Side-chain swaps in a minibinder for RsbRD

The target is a bacterial RsbT co-antagonist protein RsbRD N-terminal domain-containing protein.

Target sequence: MDLNSLLIEKRSSIIKKWCDVVLRSYARESQKFLRTQKDRFANPIGRAIFEGIESIYDELLQEADSNKISLLLDNIVRMRAVQEFSPSQAVAFVFGLRKIIREELGNELQQNGVFEEWAAFESRIDGLGLLCFDIYAQCRQKMADIRVKEVKTRSERLLQMAGLAYELPEDYEKPGYGGDLNKGQENNIGSNNKPT

Starting binder: GFSKEEIKIIEDFLRDYLKALDPDIDDDIDDYKVNFNAALNAFLMKYLISDGEFTWERLVEIKFKLKEFFDEHGGLITFKELKEYLENVD

A model of the two together, with the target as the first chain:
Amino acid sequence: MDLNSLLIEKRSSIIKKWCDVVLRSYARESQKFLRTQKDRFANPIGRAIFEGIESIYDELLQEADSNKISLLLDNIVRMRAVQEFSPSQAVAFVFGLRKIIREELGNELQQNGVFEEWAAFESRIDGLGLLCFDIYAQCRQKMADIRVKEVKTRSERLLQMAGLAYELPEDYEKPGYGGDLNKGQENNIGSNNKPT
Amino acid sequence: GFSKEEIKIIEDFLRDYLKALDPDIDDDIDDYKVNFNAALNAFLMKYLISDGEFTWERLVEIKFKLKEFFDEHGGLITFKELKEYLENVD
């Protein structure tokens, strides 16, 4: 029996264990909340995690399109980035799949013809981990950009409330000559208040 | 600040969250202590999956504001205190 046939045979057990790896990475109260959302109309979170893991697994059984895999991973990894998982914690669930498959298939992975297919599958799991890292890093950079913008907006608002805001362009735009340029460039965004 | 729509969504979520943790909770829900990290993580999980109520960028902003509030208060607050914060923050 080839590797794909073995992975299909054990699909339900592997996916169940893999979903559990994702859920166990969360605090106990969050796990309790997620597990008590058992009504299929009221538990969209648990359903989305299961369907995402299911789709990723099925893509890995094929020669997966990296764009399709990236879209499927994005939901889980972006969530973990916002939830302050470390890079390793955010990606670790990918490598849990390797351990689960080794436990489910056991010595069948050592058979002739299967062990070479398994080595290739492990390389795909490694690639998945690298994609997760890229997604995580991009998300964390975007979060940092959002934080910088928020702090800047708050600082401008505090200056205006204290009556310290000034019309920088008027003082700064006095004509001609570079002699008298002060150091006001860092506050150029004062005229760019973002209401929210 | 938070819009009235956002406040309603956050408050409704937290009410449902607390009732899921303690089904016997009734009119005393205002005095119930909220575990910030668990509640925030559950909120983020729900609304990052949901496409309609929040953008990812807005959820990140909400996360930063709530974390700031909870850090100022040592990590445990009542549901009433959280509602007052949501209604009064700039």
């Amino acid at each position: 029996m080839d590797l794909n046939s073995l992975l299909i045979e054990k699909r339900s057990s592997i996916i169940k264990k893999w979903c559990d790896v994702v859920l166990r990475s969360y605090a106990r109260e969050s796990q309790k909340f997620l597990r008590t959302q058992k009504d299929r109309f009221a538990n969209p979170i648990g359903r989305a995690i299961f369907e995402g893991i299911e789709s990723i697994y099925d893509e890995l059984l094929q020669e997966a399109d990296s764009n399709k895999i990236s879209l499927l991973l994005d939901n889980i990894v972006r969530m973990r980035a916002v939830q302050e998982f470390s890079p390793s914690q955010a990606v670790a669930f990918v490598f849990g799949l390797r351990k689960i498959i080794r436990e489910e298939l056991g010595n069948e992975l050592q058979q002739n013809g299967v062990f070479e297919e398994w080595a290739a599958f492990e390389s795909r799991i490694d690639g998945l981990g690298l994609l997760c890292f890229d997604i995580y890093a991009q998300c964390r950079q975007k979060m940092a950009d959002i934080r910088v913008k928020e702090v800047k907006t708050r600082s401008e608002r505090l200056l205006q409330m204290a009556g310290l805001a000034y019309e920088l362009p008027e003082d700064y735009e006095k004509p001609g000559y570079g002699g008298d340029l002060n150091k006001g460039q860092e506050n150029n965004i004062g005229s760019n208040n973002k209401p929210t | 600040g938070f819009s009235k729509e956002e406040i309603k969504i956050i408050e409704d979520f937290l009410r449902d969250y607390l009732k899921a943790l303690d089904p016997d909770i009734d009119d005393d829900i205002d005095d119930y202590k909220v575990n910030f990290n668990a509640a925030l993580n559950a909120f983020l999980m729900k609304y990052l999956i949901s496409d309609g109520e929040f953008t990812w960028e807005r959820l990140v902003e909400i996360k930063f504001k709530l974390k700031e509030f909870f850090d100022e208060h040592g990590g445990l607050i009542t549901f009433k205190e959280l509602k007052e914060y949501l209604e009064n923050v700039d």

All structures and binding outcomes here are computed predictions, and none has been measured.

The first design puts leucine in place of the binder's Lys65, in helix 3, and ranks level with the start. The salt bridge to target Glu150 gives way to a glancing contact, so that charge pair appears dispensable. The starting binder remains the working design.

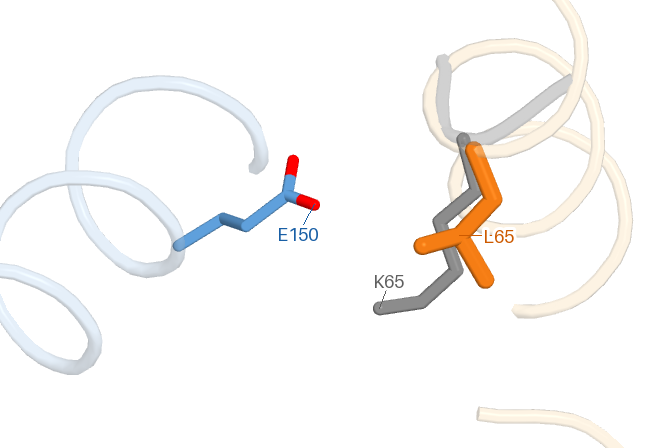
Leucine in place of Lys65 beside target Glu150, with the old side chain gray, the new one orange and target residues blue. These views use one predicted model apiece and draw its polar contacts as dashes; the text counts only contacts that most of the models share.

With methionine in place of the binder's Glu61, also in helix 3, the prediction is essentially unchanged. Glutamate only grazes target Ile146, while methionine lies against Glu150. The new contact brings no evident benefit, and the swap is dropped.

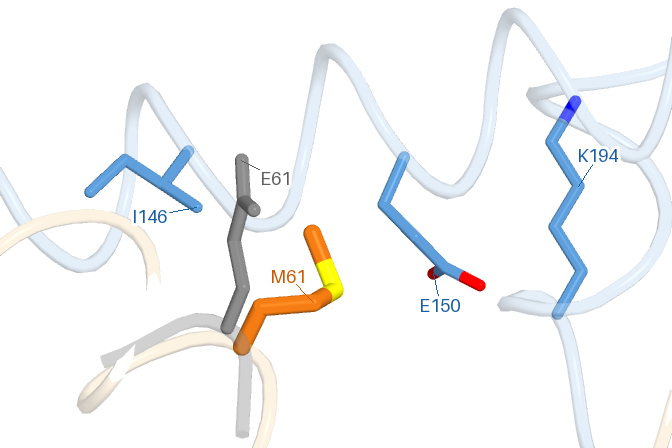
Methionine in place of Glu61, with target Ile146, Glu150 and Lys194.

Next the binder takes glutamate in place of Asp16, aspartate in place of Glu61 and leucine in place of Lys63. This design ranks far lower and cannot be placed reliably on the target. Asp16 and Glu61 have only marginal contacts to lose, but Lys63 rests against target Val82 and Met143 and forms a salt bridge with Glu84. Leucine cannot supply that charge, a plausible cause, though the swaps are not separated.

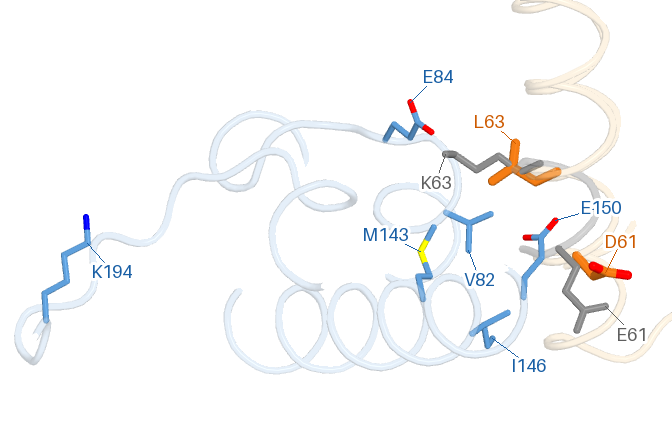
Leucine in place of Lys63 and aspartate in place of Glu61, near target Val82, Glu84, Met143 and Ile146.

Serine in place of Lys46, glycine in place of Trp56 and tryptophan in place of Val60 leave the binder far behind in the prediction, again without a dependable binding mode. In the working design, Lys46 touches target Ile45, Trp56 spreads across Arg78, Val82, Cys139, Lys142, Met143 and Ile146, and Val60 meets Met143 and Ile146. Glycine removes a broad packing surface, and tryptophan may crowd the space valine fills. Any of the swaps could contribute.

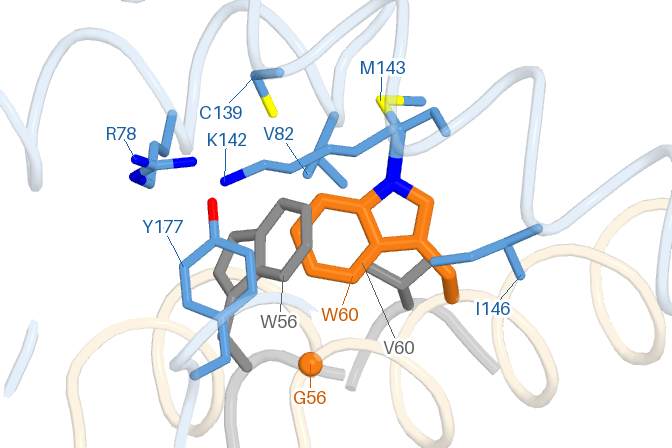
Glycine in place of Trp56 and tryptophan in place of Val60, among target Arg78, Val82, Cys139, Lys142, Met143 and Ile146.

Methionine in place of the binder's Leu21, in helix 1, is favored by the calculation. Leucine contacts target Lys32 and makes a backbone hydrogen bond to it. Methionine loses that bond but reaches both Lys32 and Phe33, and its longer, flexible chain probably fits better against the aromatic ring. Although the binder's Glu68 also loses its salt bridge to target Arg147, this becomes the working design.

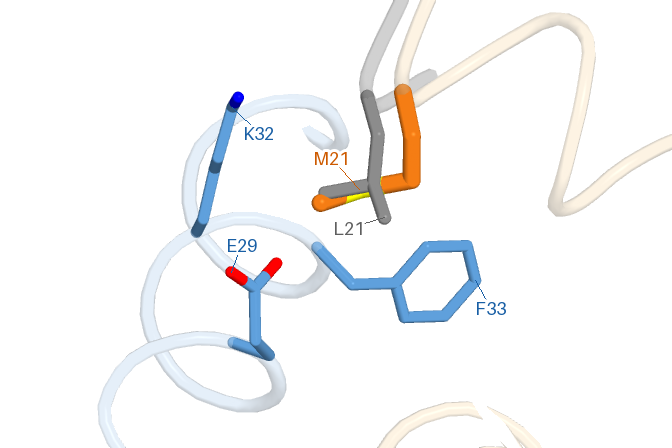
Methionine in place of Leu21, with target Glu29, Lys32 and Phe33.

A design with glutamine in place of the binder's Val60 is strongly disfavored, and its position on the target becomes uncertain. Valine sits against the nonpolar side chains of target Met143 and Ile146, where a longer, polar amide is likely a poor fit. Here a single swap accounts for the large drop.

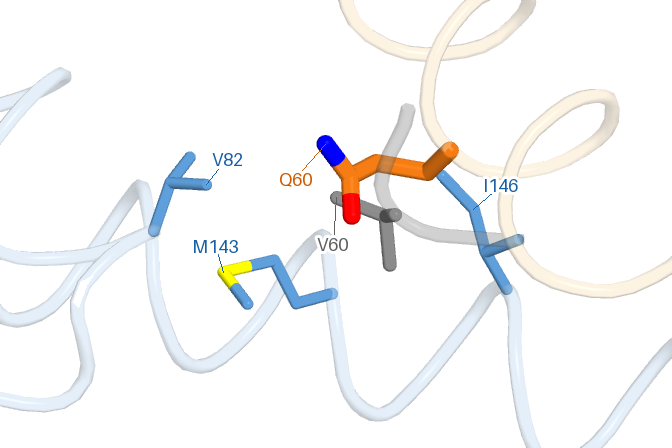
Glutamine in place of Val60, with target Val82, Met143 and Ile146.

Threonine in place of the binder's Ile49, in helix 2, ranks about the same as the working design. The smaller branched side chain keeps the contacts with target Ile45, Ala48 and Met79, which may explain the tolerance. A salt bridge also appears between binder Asp90 and target Arg157, with no net gain, and Ile49 stays.

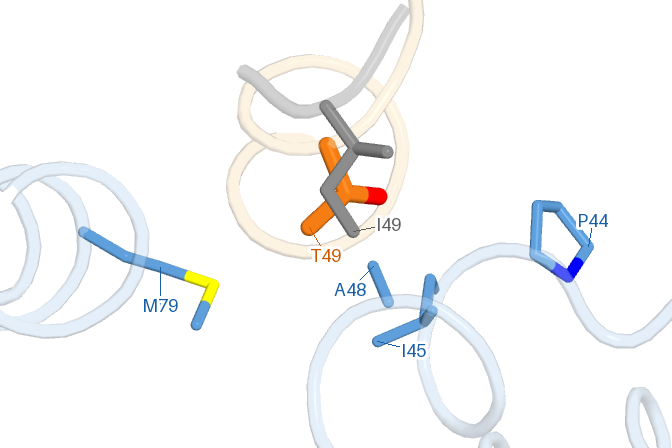
Threonine in place of Ile49, with target Pro44, Ile45, Ala48 and Met79.

Giving the binder isoleucine in place of Asn41, glutamate in place of Met45 and arginine in place of Glu68 leaves it neither ahead nor behind. Position 41 loses its backbone hydrogen bond to target Gln83. Position 45 gives up target Leu34 but still touches Tyr26, Ile45 and Gln83, and adds a hydrogen bond to Ser30. At 68, reversing the charge trades a salt bridge with target Arg154 for one with Glu150, while leaving two positive side chains close together. Gains and losses may cancel, and none of the swaps is kept.

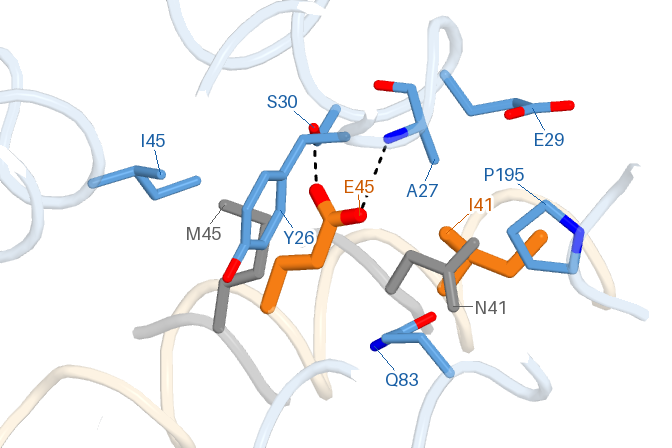
Glutamate in place of Met45 and isoleucine in place of Asn41, near target Tyr26, Ala27, Ser30, Ile45 and Gln83.

Serine in place of Ala20, isoleucine in place of Val60 and tyrosine in place of Lys67 send the binder far down the ranking. Ile60 keeps target Met143 and Ile146 and adds Val82, while position 67 loses a faint contact with Glu84. The binder shifts, and much of helix 1 comes away: its Phe13, Tyr17 and position 20 all leave target Phe33, and its Met21 leaves Lys32. That lost packing probably matters, but the trigger could be the polar serine, the extra bulk at 60 or the combination.

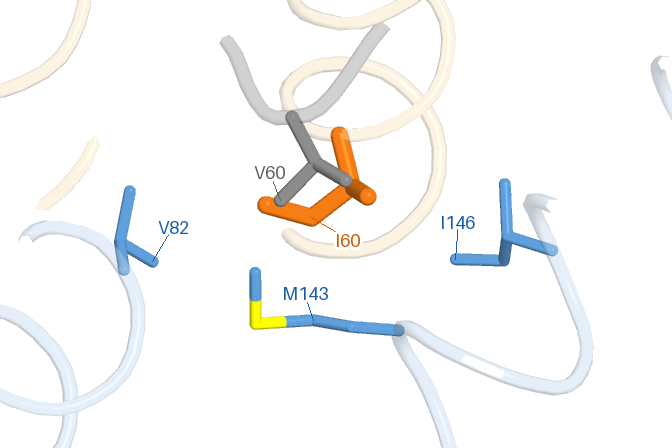
Isoleucine in place of Val60, with target Val82, Met143 and Ile146.

The calculation is indifferent to methionine in place of the binder's Leu48, in helix 2. Both hydrophobic side chains lie against target Met79 and Val82, so the swap seems to offer nothing new. Leu48 stays.

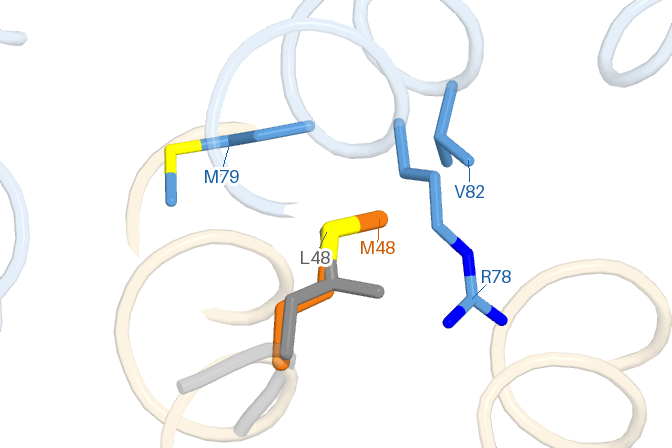
Methionine in place of Leu48, with target Arg78, Met79 and Val82.

The binder next receives glutamate in place of Asp12, tyrosine in place of Lys46 and aspartate in place of Glu68, and comes out far ahead in the prediction. Position 12 has no lasting target contact before or after, and position 46 loses its contact with target Ile45. The shorter Asp68 pairs with target Arg147 instead of Arg154, despite lying near the like-charged Glu150.

The binder also settles differently. Its Phe13 moves from target Phe33 to Pro44, its Met21 gains Glu29, and its Asn37 forms a hydrogen bond to Ser30, while its Ala38 and Asn41 give up contacts with Glu29 and Gln83. The advantage may lie in this new seating, since the swapped residues' own contacts do little to explain it. No one swap can be credited, and all three enter the working design.

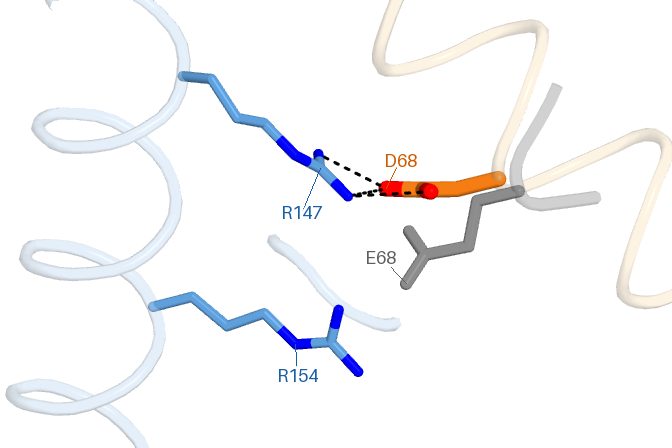
Aspartate in place of Glu68, with target Arg147 and Arg154.

With phenylalanine in place of Tyr17, glutamate in place of Ala20 and valine in place of Leu48, the binder holds about the same rank. Phe17 keeps target Phe33 but lacks the hydroxyl to bond with Ser30, and binder Asn37 loses its bond to Ser30 too. Glu20 stays against target Phe33 and adds a hydrogen bond to Thr36. The shorter Val48 retains target Pro44 but no longer reaches Ile45, Ala48 or Met79. The contacts do not clearly explain why these losses are tolerated, and the working design stands.

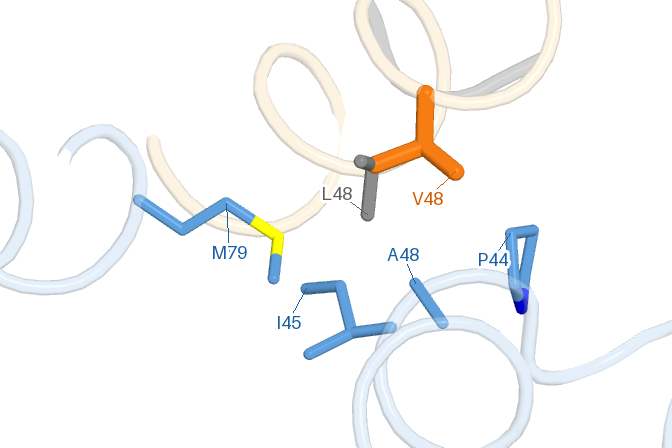
Valine in place of Leu48, with target Pro44, Ile45, Ala48 and Met79.

A binder carrying glutamate in place of Leu48, methionine in place of Leu59 and glutamate in place of Asn88 is disfavored by the calculation. Glu48 keeps only target Met79 from leucine's nonpolar patch, Met59 trades target Val82 for a light brush with Met79, and position 88 stays out of the interface. The binder shifts, undoing the contacts of its Phe13, Met21 and Asn37 with target Pro44, Glu29 and Ser30. As a design with valine at 48 holds its rank, charge there is a likelier problem than reduced packing, though the swap at 59 could also be responsible.

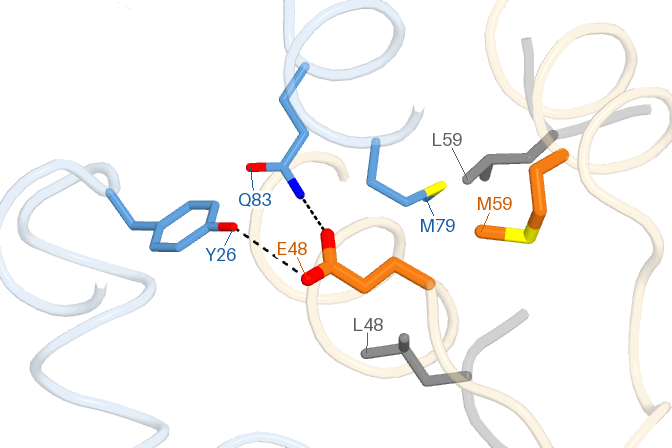
Glutamate in place of Leu48 and methionine in place of Leu59, with the old binder laid onto the new pose near target Tyr26, Met79 and Gln83.

Glutamine in place of the binder's Lys65 makes no appreciable difference to the prediction. Contact with target Glu150 fades, and the binder's Asp68 is no longer close to that like charge. As with leucine, position 65 seems to contribute little, and lysine stays.

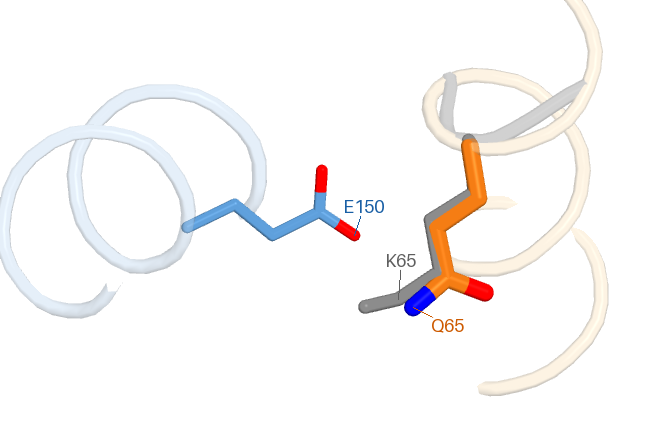
Glutamine in place of Lys65, beside target Glu150.

Glutamate in place of the binder's Asp16, in helix 1, ranks lower and is not kept. Aspartate only skims target Phe33 and Ala42, whereas the longer glutamate forms a salt bridge with Arg40 and leans on Phe41. The binder shifts, however. Its helix 2 gains some contacts, but its Phe13, Ala20 and Met21 lose target Pro44, Phe33 and Glu29, respectively. The new salt bridge appears to come at the cost of a better seating for helix 1.

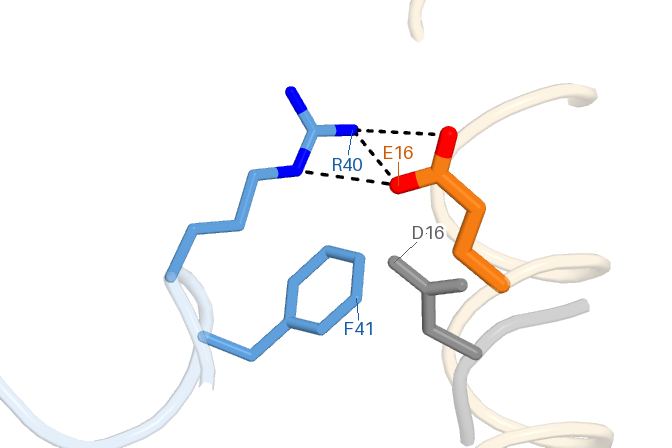
Glutamate in place of Asp16, with the old binder laid onto the new pose near target Arg40 and Phe41.

The best design overall carries glutamate in place of Asp12, methionine in place of Leu21, tyrosine in place of Lys46 and aspartate in place of Glu68. It ranks far above the start, with a confidently predicted interface.

Final binder: GFSKEEIKIIEEFLRDYLKAMDPDIDDDIDDYKVNFNAALNAFLMYYLISDGEFTWERLVEIKFKLKDFFDEHGGLITFKELKEYLENVD

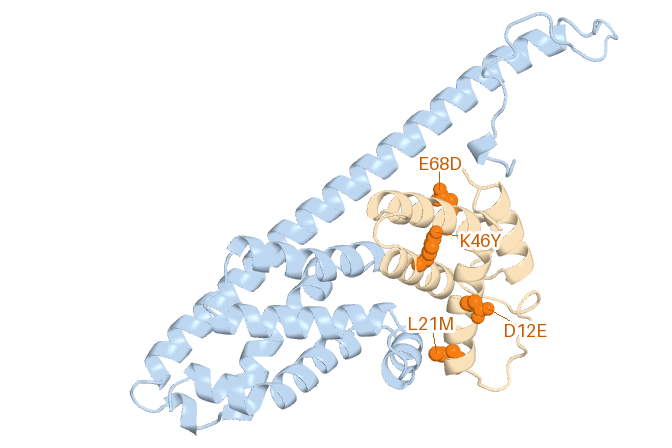
The final complex, with the target pale blue, the binder pale orange and side chains that differ from the start as orange spheres.

Against this target, the predictions favor a binder that lays nonpolar side chains along helices, with charge pairs alongside. In binder helix 3, they favor a small hydrophobic residue at 60 against target Met143 and Ile146. The best design surrounds it with the broad ring of Trp56, with Phe64 against target Met143 and Arg147, and with Glu57, Lys63 and Asp68 paired to target Lys142, Glu84 and Arg147, though none of these is tested alone. In helix 1, methionine is preferred to leucine at 21, near target Lys32, with an aromatic residue at 17 against Phe33 and the binder's Phe13 against Pro44. In helix 2, Leu44, Met45 and Leu48 cover the target patch around Pro44, Ile45 and Met79, with some latitude in side chain.

The calculation disfavors glutamine at binder position 60 and the longer acid at 16. Combinations that enlarge 60, strip Trp56, remove the charge at 63 or put a charge at 48 also fall behind, with less certain blame. Swaps at 61 and 65 alone gain nothing, and an added salt bridge is not predicted to help when it unseats the packing of helix 1.